# Varying an antibody Fv against an HTH IS21-type domain protein

Target, an HTH IS21-type domain-containing protein from Arsenophonus nasoniae: MLTKEIFVDIHVRFAQGQSLRKIASELGISRNTVKHHLQQQTMPTYAKRSQQPTKLSPFKPYLLQRIELAKPDWIPATVLFDEVVENGYQGGIAQLRRFVCQLNQALFPK

Starting Fv: VH: QVQLVQSGAEVKKPGASVKVSCKASGYTFTRYAMHWVRQAPGQGLEWIGKISVSKGRTHFNQKFEDRATLTVDRSTSTVYMELSSLRSEDTAVYYCAKPEGPFGLYWGQGTTVTVSS VL: DIQMTQSPSSLSASVGDRVTITCRTSGNVYHAVAWYQQKPGKAPKLLIYNADNLADAVPSRFSGSGSGTDYTLTISSLQPEDFATYYCQHSLSIPWTFGGGTKVEIK

The two are predicted to dock like this:
Amino acid sequence: MLTKEIFVDIHVRFAQGQSLRKIASELGISRNTVKHHLQQQTMPTYAKRSQQPTKLSPFKPYLLQRIELAKPDWIPATVLFDEVVENGYQGGIAQLRRFVCQLNQALFPK
Amino acid sequence: QVQLVQSGAEVKKPGASVKVSCKASGYTFTRYAMHWVRQAPGQGLEWIGKISVSKGRTHFNQKFEDRATLTVDRSTSTVYMELSSLRSEDTAVYYCAKPEGPFGLYWGQGTTVTVSS
Amino acid sequence: DIQMTQSPSSLSASVGDRVTITCRTSGNVYHAVAWYQQKPGKAPKLLIYNADNLADAVPSRFSGSGSGTDYTLTISSLQPEDFATYYCQHSLSIPWTFGGGTKVEIK
């Protein structure tokens, strides 16, 4: 069972465009473990979209860290949106909501 | 075009306070936070803190948390930075700055604050 | 706090030279790095944001690169107007911190 810190680190690195091989070697875990955790949060849209730069891409490490540090508290997507907009995000809230939804499913498993 | 115009130079005695203004134009003022950074003579840059223009929420470098105050006047598109209990080591150029691109900053012209007895 | 260690602290180069300035961070900053140029008596000017994005109206001879804890500003062909001090900065977490600066002198 991976710790929350390793789980967050896998998703941050993947969102930054690192390969599964690089993530596995840097974290000292198997590629299959990395792949399993990324698939566990597959909305298919997340996995496919994270390989192309979007307006949200530069803010994904911030969002991951912000959500992880707030646990067990919930942060509304509108609050996260306001924070990234204030720091230069020029995209819409819908893309942010989708990303945050995928993260919350992964970070708060039933 | 974006402009950040700061108030003029200040000379203060130790123990006093200073309030620097930063008037913004050329963009939607409430869209971005405003940051404050200082530079002592011959030294590097030091981040003081930021204010959410839309919400008024502030965050500070721990070093300044007890002495710095950030406020906003939306009607004049102006942000204020107040530093209290001034010491000689607070002598610096104080800059306001707004985000330009993801996490990059566009800077005002700076305000020289000199603290001397 | 994340520390930014910038090197060299100064350098002297000729017009046309390739100049490389490095910035090492004490922890991964995930590309949340900006580079600034500051000329004497002037405010810093943004050159590069998010590690490798060129800011508006910045000449293409400036470029940024790096990942993890190691980031680089490159000037491909130094020009006389590039005499300045250069700073790196991270914006991943509070407090935001700056490198110590690199003074570039042109012969």

Binder residues carry H: or L: for the heavy or light chain, numbered sequentially along each, and target residues have no prefix. All structures and binding effects here are computed, not measured.

The site joins a helical stretch containing P58, F59, P61, Y62 and Q65 to a helix ending at E86 and N87, followed by the G88–Q90 loop. Light-chain loops meet the first stretch, CDR-H1 and CDR-H2 face E86 and the loop, and CDR-H3 bridges the two. Each variant is compared with the parent sequence, the best design up to that point.

## CDR-H1 beside E86

H:Y32N + H:A33H is expected to reduce affinity sharply. In the parent, H:Y32 rests against G88 and hydrogen-bonds to Q90, while H:A33 pairs its backbone with that of E86. The variant cannot be placed reliably, so crowding by the larger histidine is only a possible cause.

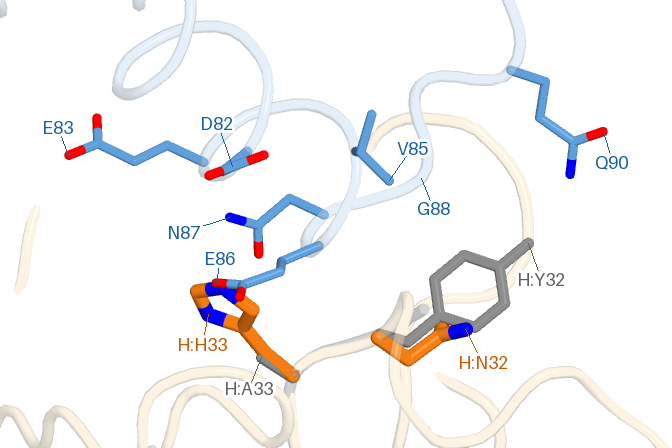
H:Y32N + H:A33H laid onto the parent's pose near E86, G88 and Q90, with old side chains gray, new ones orange and target residues blue. In every panel, a dashed line is a polar contact in that particular model; the description keeps to bonds found in a majority of the models.

With H:A33P + L:N28F, predicted affinity falls, and the binding position is again uncertain. L:N28 has no stable contact to lose. Proline lacks a backbone NH and restricts the loop, which could disturb the pairing of H:A33 with E86.

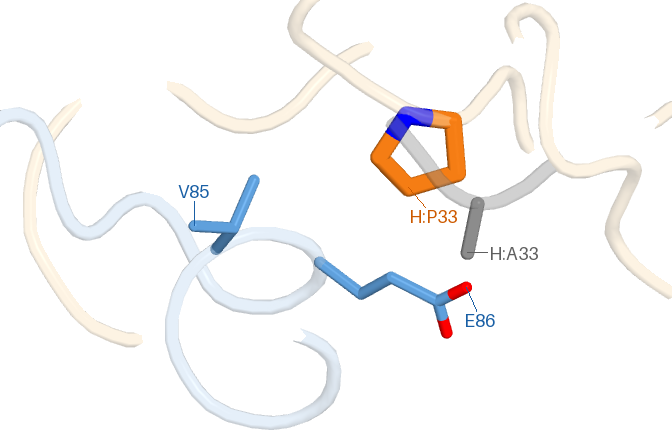
H:A33P beside V85 and E86.

## The P61 and E86 flanks

L:Y30F + L:L92Y leaves predicted affinity about level. Phenylalanine lies against P61 as tyrosine does, suggesting that the hydroxyl is dispensable. L:Y92 keeps the leucine's contact with Q65, adds a hydrogen bond to it and reaches Y62, without a net benefit.

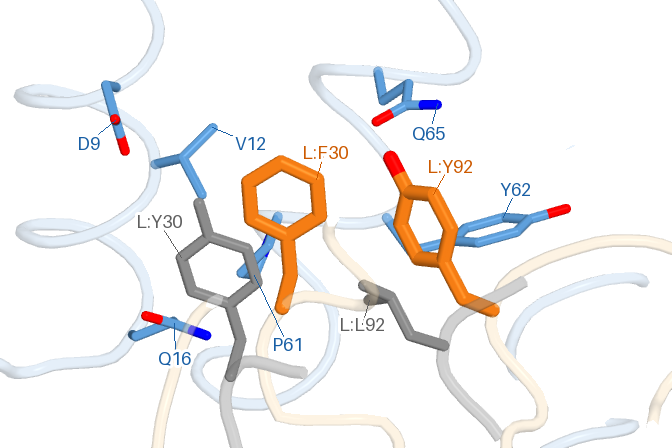
L:Y30F + L:L92Y near P61, Y62 and Q65.

The modelled interaction is also little changed by H:K55H + L:Y30T. Histidine, like lysine, only grazes D82 and E86. L:T30 retains P61 and forms a backbone hydrogen bond with Q16, which L:H31 now contacts too. An aromatic ring seems optional at L:30.

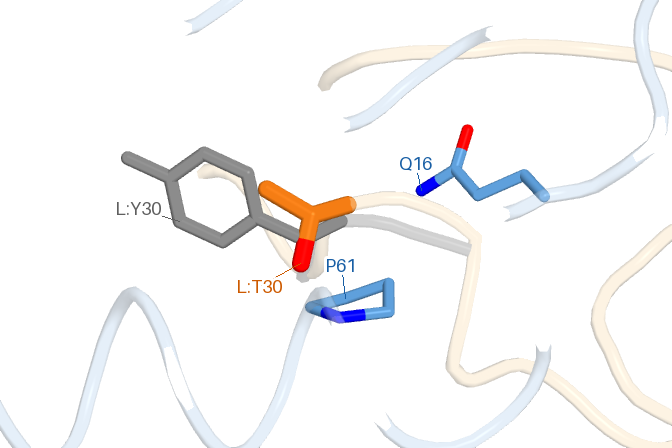
L:Y30T near Q16 and P61, with the parent laid onto the new pose.

Predicted affinity falls steeply with H:R31F + H:F103P, and no dependable pose emerges. H:R31 only skirts the target, whereas H:F103 nestles against F59, Y62 and N87 and shares a backbone hydrogen bond with N87. Losing that ring and backbone geometry is the likelier cause, though neither change is tested alone.

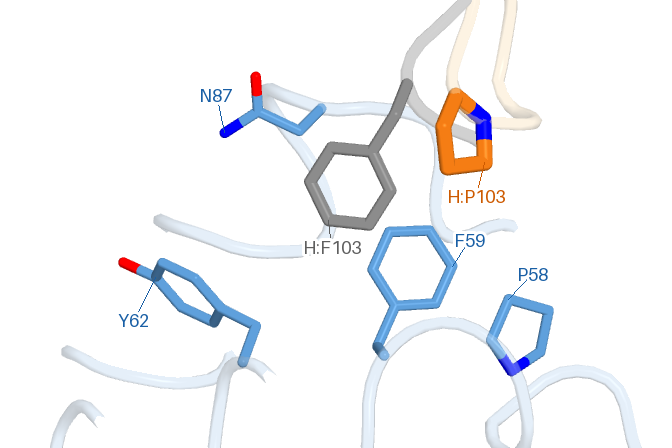
H:F103P laid onto the parent's pose among P58, F59, Y62 and N87.

H:S52F + H:R57A is expected to have little effect on affinity. The serine's hydrogen bond to E86 gives way to ring contacts with E83 and E86, perhaps an even trade. Neither residue at H:57 engages the target steadily.

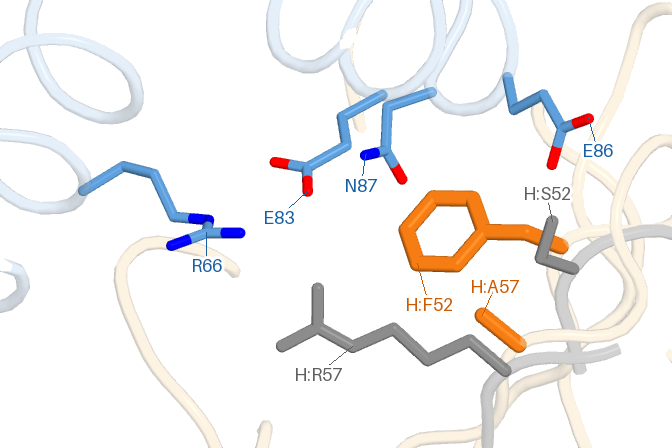
H:S52F + H:R57A near E83 and E86.

Predicted affinity holds with H:Y32R + H:S54F. The pose moves, and H:R32 stays against G88 while hydrogen-bonding to the V85 backbone instead of Q90. H:F54 loses the serine's hydrogen bond to E86 and gains no lasting contact, so that bond appears expendable here.

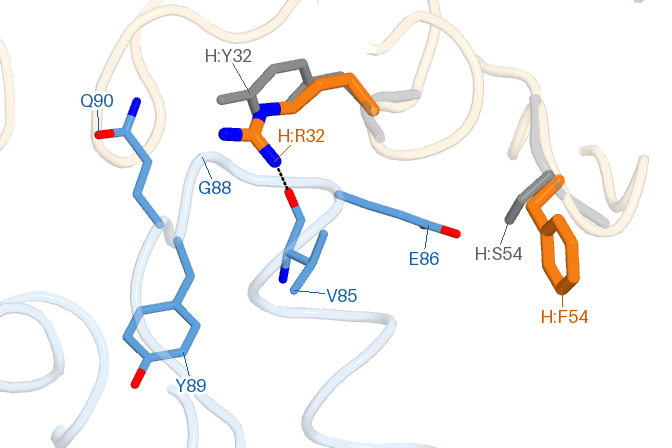
H:Y32R + H:S54F near V85, E86, G88 and Q90, with the parent laid onto the new pose.

## The first loops of both chains

H:Y32L + L:Y30M strengthens the modelled interaction and becomes the parent sequence. H:L32 gives up the tyrosine's G88 and Q90 contacts to lie against E86, and L:M30 touches V8 instead of P61. H:K55 also settles against D82, and L:N28 hydrogen-bonds to D9. More flexible nonpolar side chains may ease the fit, but their contributions cannot be separated.

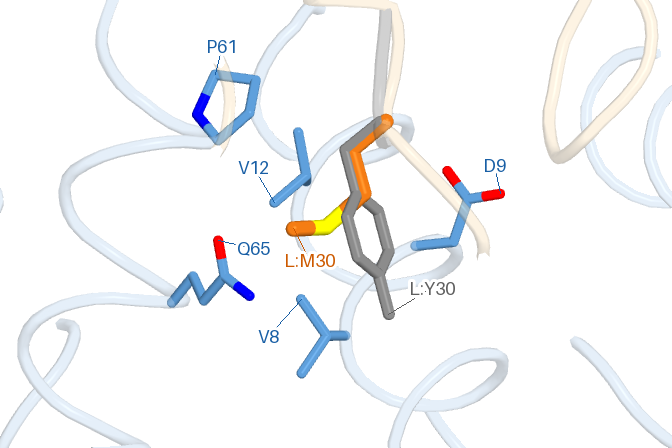
L:Y30M near V8, D9 and P61, with the previous parent laid onto the new pose.

L:M30R + L:I94S brings no clear change in predicted affinity. Arginine leaves V8 for Q16, P61 and L64 and forms a salt bridge with E68. The bond from L:N28 to D9 disappears, possibly offsetting this, while L:94 has no regular contact before or after.

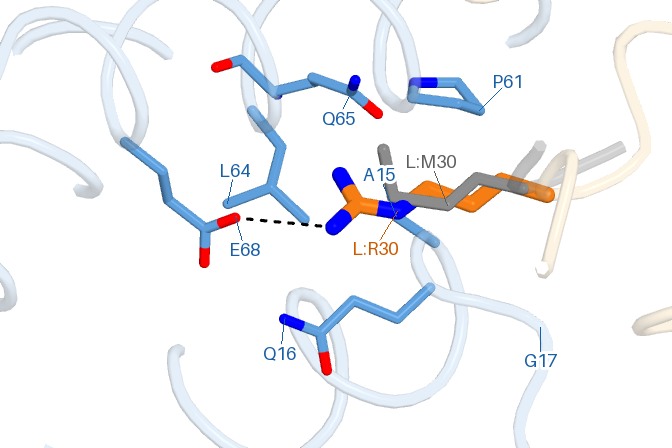
L:M30R among Q16, P61, L64 and E68.

## CDR-L3 along Q65, and the heavy-chain rim

The modelled interaction gets weaker with H:A33P + L:L92F. L:F92 extends from Q65 to Y62 and L69, but H:P33 replaces the backbone bond to E86 with simple contact against V85 and E86. The binder shifts: H:H35 and H:K50 engage E86, while H:S52 loses its bond to E86, H:R31 its packing with V85 and H:K55 its packing with D82. Both variants containing H:P33 fare worse, which casts suspicion on the proline.

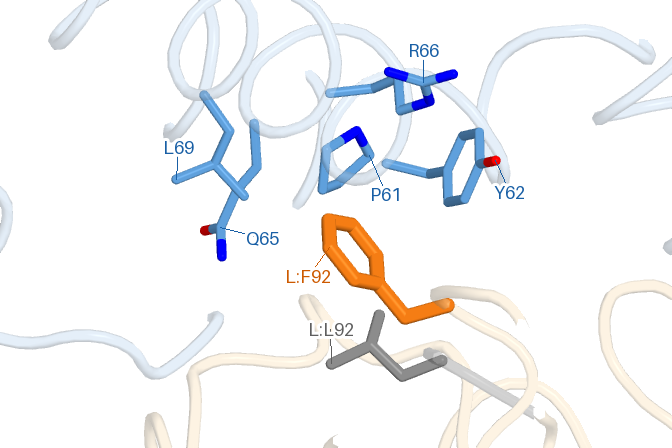
L:L92F beside Y62, Q65 and L69.

H:K55I + L:L92E is expected to reduce affinity. Isoleucine cannot keep the salt bridge that H:K55 makes with D82 in this parent, and glutamate only brushes Q65, where leucine sits snugly. The pose changes, bringing H:A33 against E86 and breaking the bond from L:N28 to D9. Lost charge pairing and lost nonpolar contact could both matter.

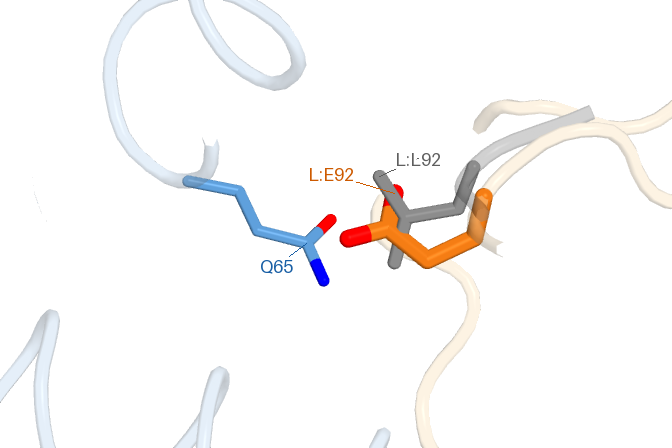
L:L92E beside Q65, with the parent laid onto the new pose.

Predicted affinity rises with L:S93T + L:I94L, and both changes are carried forward. L:T93 skims Q65, as serine does, and also L69, while L:94 still has no steady partner. H:K55 loses its packing with D82, and L:N28 its bond to D9. These contacts do not explain the gain.

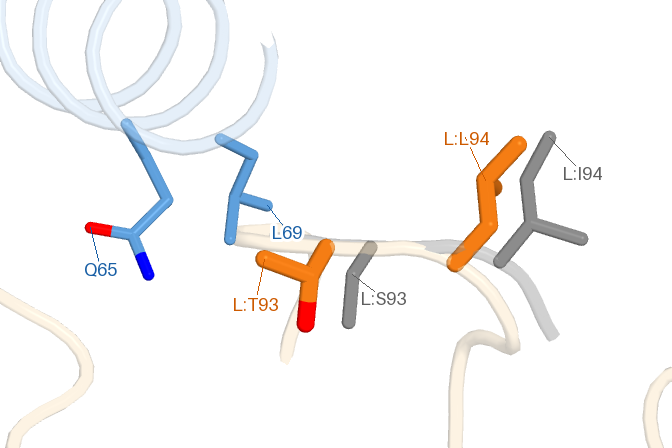
L:S93T + L:I94L near Q65 and L69.

H:R31G + L:L92G lowers predicted affinity. In this parent, H:R31 lies against V85 and hydrogen-bonds to the Y89 backbone, and L:L92 covers P61 and Q65. The glycines make only faint contact. As the binder moves, H:L32 lets go of E86 and H:F103 loses its backbone bond with N87, suggesting that the removed side chains help seat the centre.

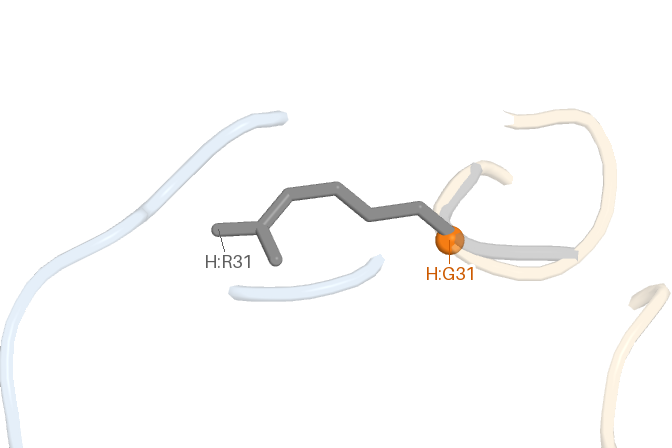
H:R31G, with the parent laid onto the new pose and no target residue close enough to draw.

## CDR-H3 and the light chain around P61

With H:G101S + L:M30R, the modelled interaction gets stronger, making this the parent sequence. H:S101, like glycine, sits just within reach of N87 and G88. Methionine by now rests on P61; in a shifted pose, arginine keeps that contact, adds L64 and hydrogen-bonds to Q65. Its long stem and polar tip suit this mixed surface, but L:M30R brings no gain when paired earlier with L:I94S, so the serine or the altered background may matter.

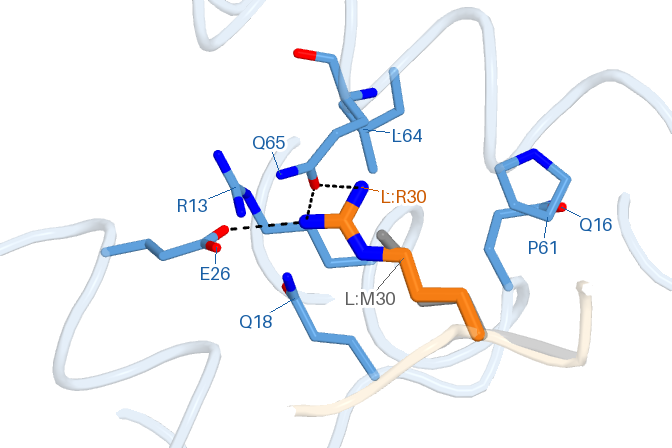
L:M30R near P61, L64 and Q65, with the previous parent laid onto the new pose.

H:R31Y + L:L92I is expected to leave affinity much the same. Isoleucine preserves the leucine's contacts with P61 and Q65. The pose shifts, and tyrosine only glances off V85 and E86, losing the arginine's bond to Y89, which therefore seems inessential.

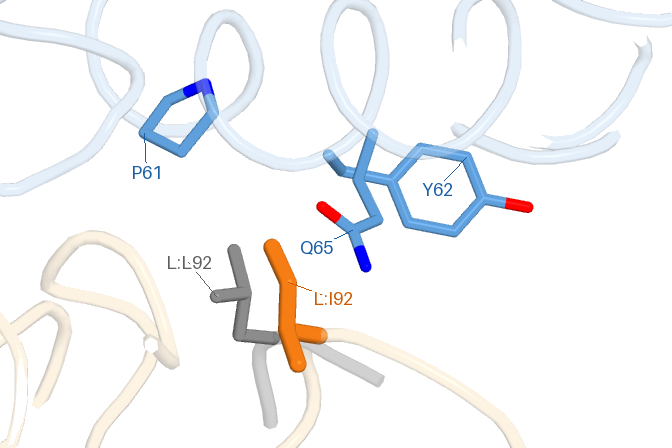
L:L92I beside P61, Y62 and Q65.

L:H31R + L:A32I is expected to enhance affinity, and the pair is kept. Neither residue at L:31 holds a stable contact, but L:I32 reaches P61 and Y62, where alanine has no steady contact. L:N50 trades packing with P58 for a hydrogen bond to its backbone, and L:L92 comes off P61. Nonpolar cover of the two rings plausibly helps, though the isoleucine is not tested alone.

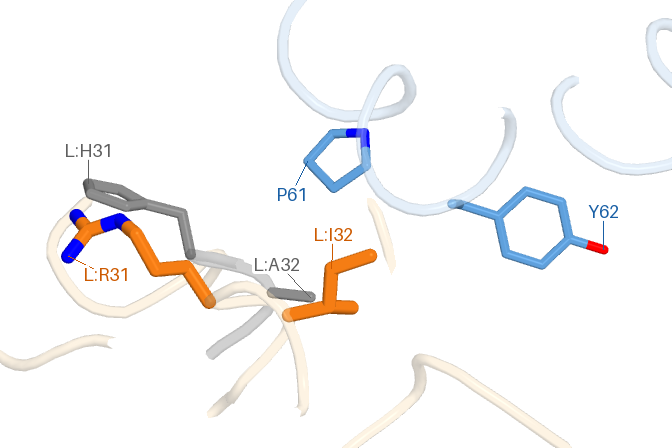
L:A32I + L:H31R near P61 and Y62.

## The assembled interface

This last variant is the best overall, combining H:Y32L + H:G101S + L:Y30R + L:H31R + L:A32I + L:S93T + L:I94L. Its predicted affinity is far above that of the starting Fv, and its interface is modelled with confidence.

Final Fv: VH: QVQLVQSGAEVKKPGASVKVSCKASGYTFTRLAMHWVRQAPGQGLEWIGKISVSKGRTHFNQKFEDRATLTVDRSTSTVYMELSSLRSEDTAVYYCAKPESPFGLYWGQGTTVTVSS VL: DIQMTQSPSSLSASVGDRVTITCRTSGNVRRIVAWYQQKPGKAPKLLIYNADNLADAVPSRFSGSGSGTDYTLTISSLQPEDFATYYCQHSLTLPWTFGGGTKVEIK

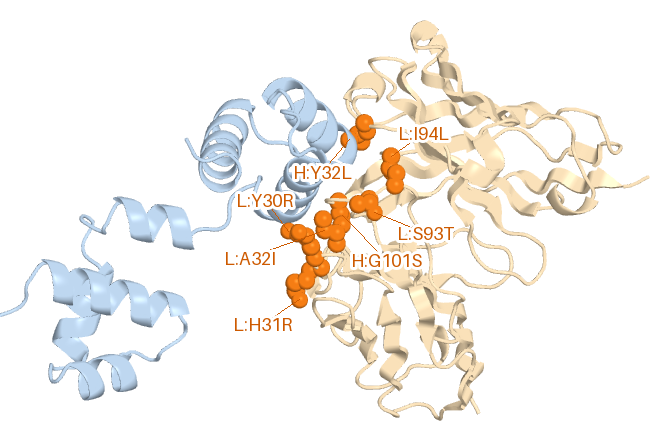
The final complex, with the target pale blue, the binder pale orange and side chains that differ from the start as orange spheres.

The predictions favor an intact centre: aromatic H:F103 against F59, Y62 and N87, supported by H:P102 on P58 and F59 and H:P99 on N87. Backbone hydrogen bonds join H:F103 to N87 and the small H:A33 to E86. Around them, H:L32 lies against E86, H:S52 hydrogen-bonds to it, H:R31 covers V85 and the positive H:K55 pairs with D82, although H:31, H:32 and H:52 tolerate some alternatives.

On the light chain, the models favor branched nonpolar side chains: isoleucine at L:32 over P61 and Y62, and leucine or isoleucine at L:92 against Q65, which L:T93 also contacts. L:N50 bonds to the P58 backbone. L:30 is permissive, and arginine there spans P61 and L64, hydrogen-bonds to Q65 and forms a salt bridge with E68.

With the caveat that every change comes in a pair, the predictions argue against proline or histidine at H:33, proline at H:103, isoleucine at H:55, glycine at H:31, and glycine or glutamate at L:92. Extra contacts alone do not reliably raise predicted affinity, and the central backbone pairings appear the most worth preserving.